Designing a minibinder against a pyridoxamine 5'-phosphate oxidase N-terminal domain protein

A tyrosine on one of the target's helices is the landmark of this site, with leucines and threonines to one side and a histidine and several charged residues to the other. The target is a pyridoxamine 5'-phosphate oxidase N-terminal domain-containing protein from a Deltaproteobacteria bacterium, and the binder is an 87-residue helical miniprotein. All structures and binding outcomes here are computed, and none comes from an assay.

Target sequence: MDLRRLTQETSRLPDSARRVPPNSISREVLESADLCTFNWNTQEGWPMGTTVAFQWIDEKIWFSMDRSEARVRAIRRDPRVSVVMRAPGKSMTLKGRCDFAEDLETRRVVYRATAEKVARLTDGTLAANDYAQHLEGKGSVVFEVIPEKWIAYDGGDGSVSTSPPSIP

Starting binder: MTALEAFKLLVREEGGKDEEYRRFLAKVARKYGKKVVRRAKASGSDYSDDELDEGFDEFDALLDKWVAGEIDTDQLEEALDAIDALS

Predicted starting complex, target first:
Amino acid sequence: MDLRRLTQETSRLPDSARRVPPNSISREVLESADLCTFNWNTQEGWPMGTTVAFQWIDEKIWFSMDRSEARVRAIRRDPRVSVVMRAPGKSMTLKGRCDFAEDLETRRVVYRATAEKVARLTDGTLAANDYAQHLEGKGSVVFEVIPEKWIAYDGGDGSVSTSPPSIP
Amino acid sequence: MTALEAFKLLVREEGGKDEEYRRFLAKVARKYGKKVVRRAKASGSDYSDDELDEGFDEFDALLDKWVAGEIDTDQLEEALDAIDALS
Repeated sequence: MDLRRLTQETSRLPDSARRVPPNSISREVLESADLCTFNWNTQEGWPMGTTVAFQWIDEKIWFSMDRSEARVRAIRRDPRVSVVMRAPGKSMTLKGRCDFAEDLETRRVVYRATAEKVARLTDGTLAANDYAQHLEGKGSVVFEVIPEKWIAYDGGDGSVSTSPPSIP
Repeated sequence: MTALEAFKLLVREEGGKDEEYRRFLAKVARKYGKKVVRRAKASGSDYSDDELDEGFDEFDALLDKWVAGEIDTDQLEEALDAIDALS
């Protein structure tokens, strides 16, 4: 198998869709948090949000959701979202746009990672293999949030840092 | 966050979608309740084995009602707290 060809065939966005890397505090939060608040726009323009698991894999933030949900229809209509996370003494807000992954390889990676996190959070009561099979059997959608801005807060000194950096 | 708190969040997030999803979560909850009762019997609970079995049967019946839509998710969370208190 030609890995370059596979990578090209599974790409979701061209490189010209700029990805803003997380600042250091945002990266700390991403690496320590399990859950986030995922926020989207309703058709009427209300900000809505729910607590969900996310997966931070290969410098991308991934989600899996049931394809029949109103929030999935909402992000297909308007892909702009925000994601809020916390870690001890720190928080992060991400602004970005949803991009769906249609290839089975990417979807299975995200299903497995999601199921493993939920299994750990439920102390093994929910078996990872069972949940991963459930997500695949339901055809849950998988998408990433392409980051446009990271806003990090450090409760220790009250500072705010951003990526891209703000003009001083 | 405890495992029970994590499961409650999953139930709240996923339990309103459809009956098939509720059946999946109820199966998981039933396994949890069996684990609690089994541990309580093994560790010398304040409850008798018969009382523990009765507590599980009540929990199991509430799971069936929740799957059928006869009780809501708030009532399911109360049932989860009640079964967890047996441990």

That tyrosine is Y131. Binder F24 rests against it and against target L126, D130 and H134. Binder M1, A3, A6 and V28 lie along the target's leucines and threonines, while E13, K17 and D18 form salt bridges with target R71, E69 and K138, respectively. Each variant carries substitutions in the binder and is compared with the parent, meaning the best design so far.

K17R+K31R is a poorer predicted binder than the starting design. In the parent, K17 lies against target D66 and E69, pairing with E69 despite the nearby positive R71, and K31 only grazes target T125. Both charges are preserved, but the variant has no reliable modelled pose, so the contacts do not explain the drop.

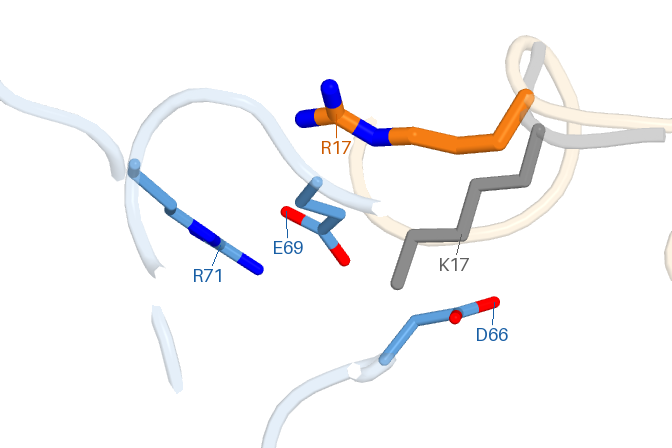
K17R beside target D66, E69 and R71, with the old side chain in gray, the new one in orange and target residues in blue. In every panel, a dashed line is a polar contact in that particular model; only those that persist from model to model count as bonds in the text.

L9A+K17N also gives a poorer predicted binder. L9, in the first helix, only brushes target L35, whereas K17 supplies the charge that pairs with target E69. A short, neutral asparagine cannot make that salt bridge, which may matter, though the variant's placement is too uncertain to check.

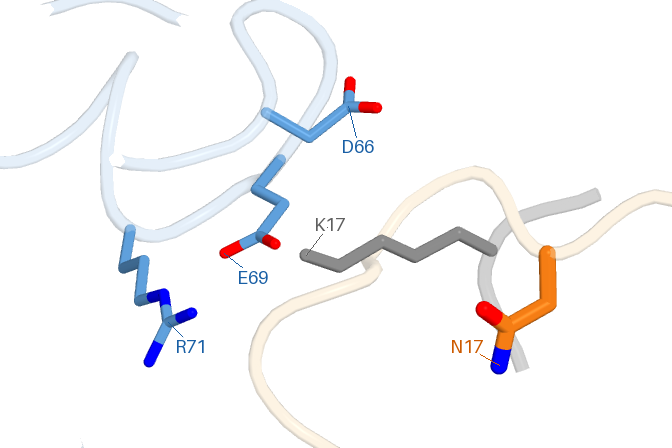
K17N with target D66, E69 and R71.

With A3V+Y21H, the design is a much poorer predicted binder. A3 sits against target T122, and Y21, in the second helix, leans on target H134 and K138. Valine adds branching at a close contact and histidine changes the ring's size and polarity. No dependable pose emerges to separate the two effects.

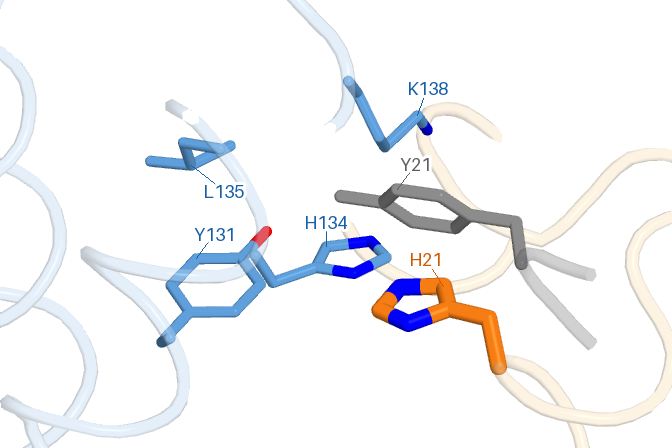
Y21H among target Y131, H134, L135 and K138.

L9F+E20Q is a poorer predicted binder. Both positions are peripheral, with L9 skimming target L35 and E20 skimming target K138. The ring may be awkward to fit, and glutamine removes a negative charge near a lysine, but without a trustworthy complex these remain guesses.

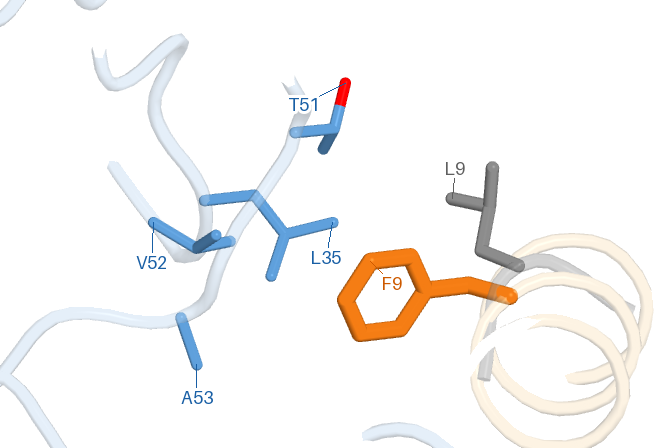
L9F near target L35, T51, V52 and A53.

Y21R+Y32Q makes a better predicted binder and becomes the parent. R21 gives up the tyrosine's contact with target H134 and forms a salt bridge with target D66, while staying against the like-charged K138. Q32 settles on target T125, which Y32 hardly reached. Binder A6, F7 and L10 gain contacts with target T122, T125 and L126, respectively, although D18 loses its salt bridge and K17 no longer holds a steady contact. The new charge pair and closer seating of the first helix plausibly outweigh those losses, but neither substitution can be credited alone.

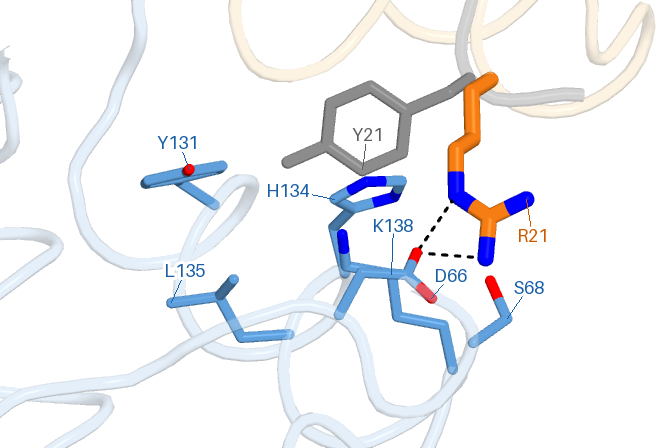
Y21R with target D66, S68, Y131, H134, L135 and K138.

On this new parent, K17R+V36A is a much poorer predicted binder. Neither K17 nor V36 touches the target consistently here, and the variant cannot be placed with confidence. Trimming the valine might disturb the binder's own packing, but the interface offers no explanation.

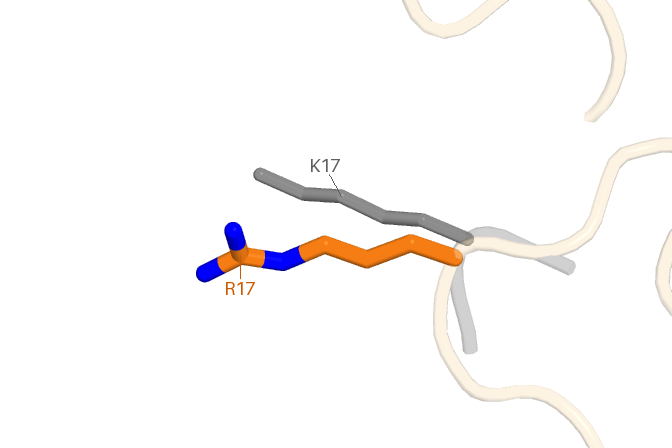
K17R, with no target residue near enough to be drawn.

E14I+D57K is likewise a much poorer predicted binder. In this parent, E14 in the first helix lies against target Y131, hydrogen-bonds to Y131 and H134, and forms a salt bridge with K138. D57, in the third helix, has no steady target contact. Isoleucine cannot make those polar bonds, a likely cost, although the pose is unresolved and the charge reversal at 57 may contribute.

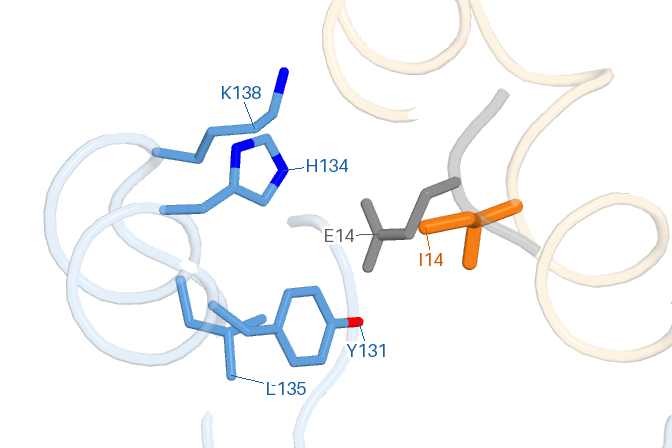
E14I facing target Y131, H134, L135 and K138.

A3L+E14K yields a much poorer predicted binder, again without a credible pose. A3 fits against target T122 and D123, where leucine may be too bulky. Lysine at 14 replaces the partner of target K138 with a charge that would be expected to repel it.

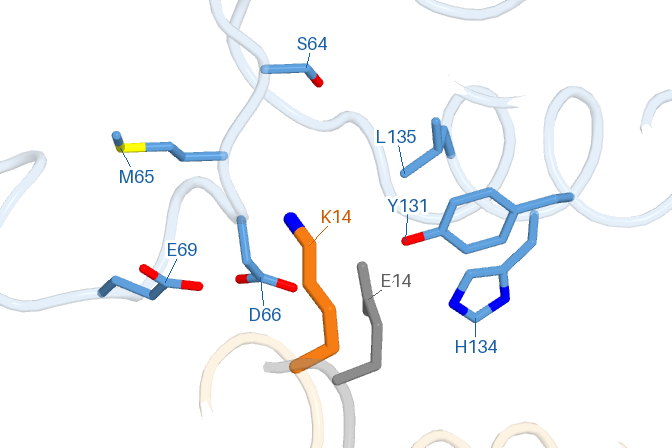
E14K with target S64, M65, D66, E69, Y131, H134 and L135.

E14Q+Q32Y comes out as a poorer predicted binder. Q14 loses the glutamate's hydrogen bonds and salt bridge and only grazes target R71 and Y131. The restored Y32 still meets target T125, but binder A6, F7 and L10 lose the contacts they gained earlier. This hints that glutamine at 32 helps the first helix sit close, though the change at 14 could equally be responsible.

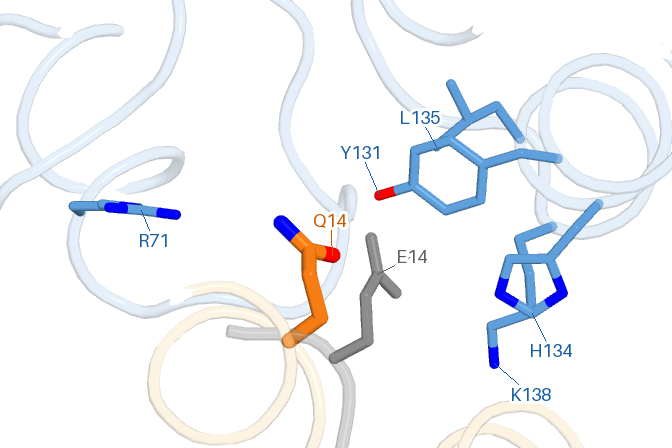
E14Q near target R71, Y131, H134, L135 and K138.

K17R+R21N is a much better predicted binder and takes over as the parent. R17 lies against target D66 and E69 and restores the salt bridge to E69, though it sits near R71. N21 gives up the arginine's pairing with D66 but hydrogen-bonds to target H134 and K138. Binder D18 regains its salt bridge to K138, while coming near the like-charged D66, and E20 now rests against K138 too. E14 loses most of its hold on the target.

A reasonable inference is that removing the positive charge at 21 lets the binder's acidic residues gather around target K138 while R17 serves the acidic patch. K17R appeared in two poorer variants with other partners, so arginine at 17 is no guarantee of a gain.

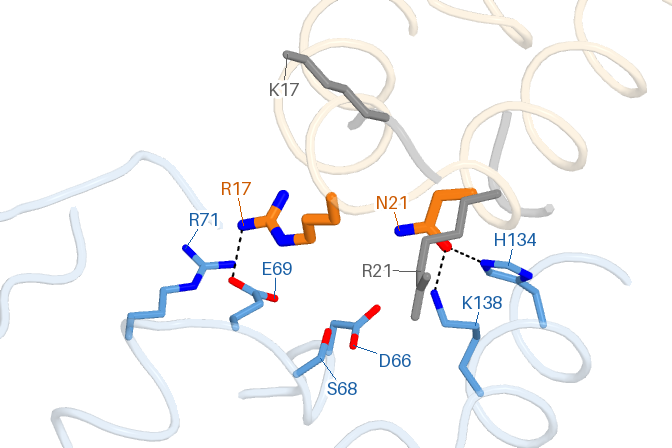
R21N and K17R with target D66, S68, E69, R71, H134 and K138.

Against that parent, A3L+F24N is a much poorer predicted binder. F24 spreads its ring across target L126, D130, Y131 and H134, a surface that a small polar asparagine probably cannot cover. Leucine may again crowd target T122 and D123. No convincing pose remains to apportion the loss.

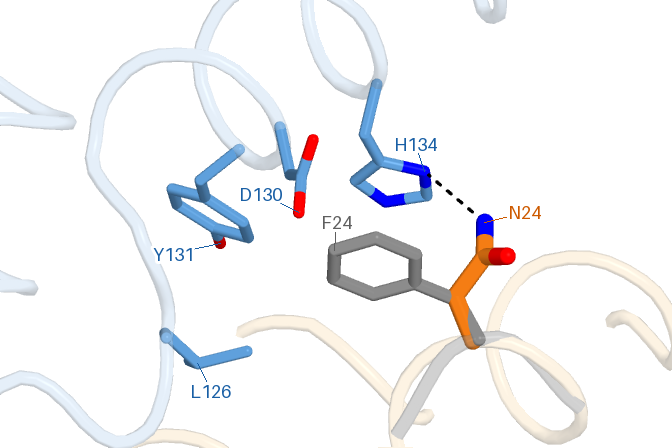
F24N with target L126, D130, Y131 and H134.

A6I+F24V, too, is a much poorer predicted binder with no reliable placement. Valine keeps position 24 hydrophobic but lacks the ring's reach and flat face. Isoleucine adds bulk where A6 lies close against target L121 and T122. Both F24 replacements are consistent with a need for a large aromatic, though each comes with an enlarged alanine.

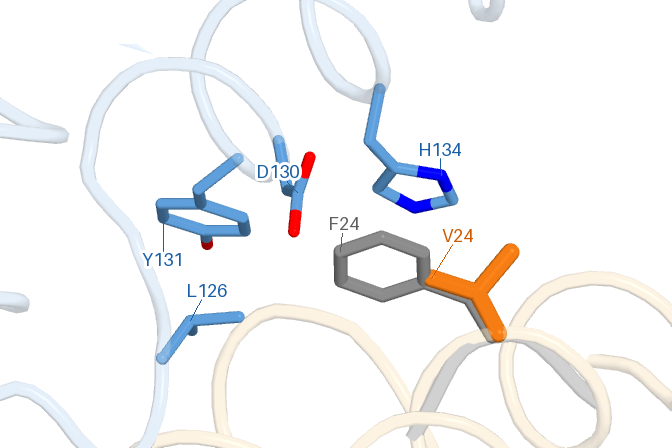
F24V, laid onto the parent's pose, with target L126, D130, Y131 and H134.

L10H+R17S produces a much poorer predicted binder. H10 keeps the leucine's contact with target L126, adds V118 and Y131, and hydrogen-bonds to Y131. S17, however, has no steady target contact, so the salt bridge to E69 is gone. Binder E14 pairs with target K138 again, but D18 and E20 let go of it, and M1 leaves target L121. The extra contacts apparently fail to offset these losses, and histidine may itself suit the leucine's greasy surroundings poorly.

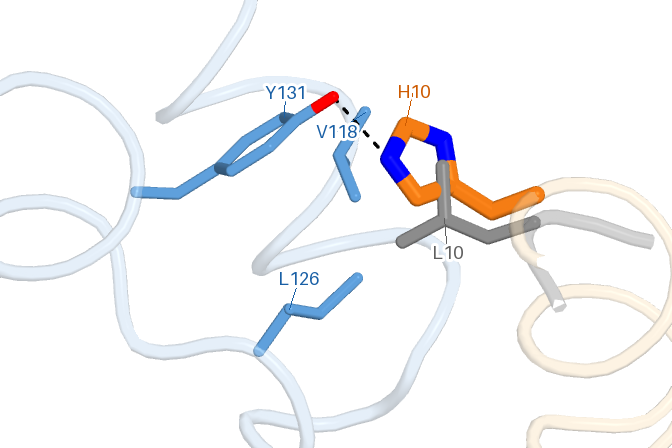
L10H against target V118, L126 and Y131.

F7P+L10Q is a much poorer predicted binder. In the parent, F7 covers target T125 and L10 meets target L126. Proline tends to break helices and glutamine puts a polar group against a leucine, so either could explain the result, but the modelled pose is too uncertain to say which.

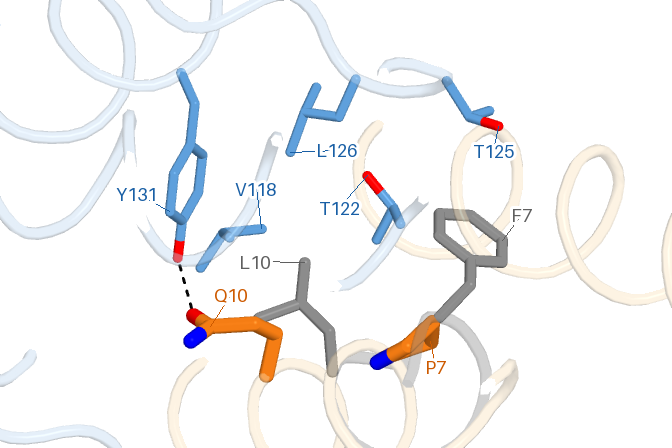
L10Q and F7P with target V118, T122, T125, L126 and Y131.

E14I+N21S gives a poorer predicted binder. I14 makes fuller contact with target Y131, which E14 only skims in this parent, and binder L10 reaches target V118. S21 merely brushes target H134 and K138, losing the asparagine's hydrogen bonds. Binder R17 and E20 also lose packing against target E69 and K138, respectively, and E13 moves near the like-charged E69. Serine is probably too short to hold this polar region in place.

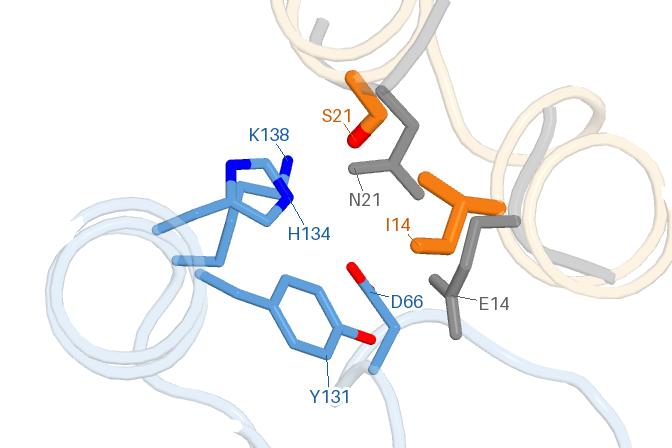
N21S and E14I with target D66, Y131, H134 and K138.

The best design overall is the one reached with K17R+R21N. Relative to the start it carries K17R+Y21N+Y32Q, and it is a much better predicted binder with a confidently modelled interface.

Final binder: MTALEAFKLLVREEGGRDEENRRFLAKVARKQGKKVVRRAKASGSDYSDDELDEGFDEFDALLDKWVAGEIDTDQLEEALDAIDALS

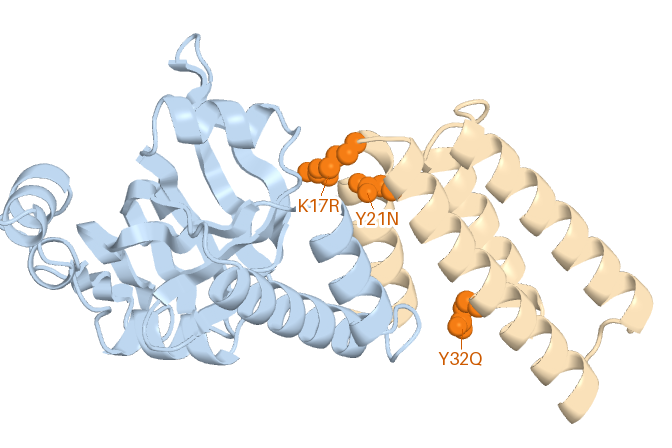
The whole final complex, with the target in pale blue, the binder in pale orange and side chains that differ from the start as orange spheres.

For this target, the predictions favor a closely fitted hydrophobic face next to a carefully matched polar one. On the hydrophobic face, they favor a large aromatic at binder position 24 over target L126, Y131 and H134, supported by M1, F7, L10 and V28. Small alanines suit positions 3 and 6 beside target T122, and glutamine suits position 32 at target T125.

On the polar face, they favor a long positive side chain at 17 for target E69, combined with a neutral amide at 21 that reaches target H134 and K138. Acidic E13 and D18 pair with target R71 and K138, and no variant replacing E14 improves on its parent. The changes to avoid are added bulk at 3 or 6, a smaller residue at 24, proline in the first helix, polar residues at 10, short neutral residues at 17 and a positive charge at 14. Every variant changes two positions, so these preferences are inferred from pairs, and their success in the predictions can depend on the neighbouring residues.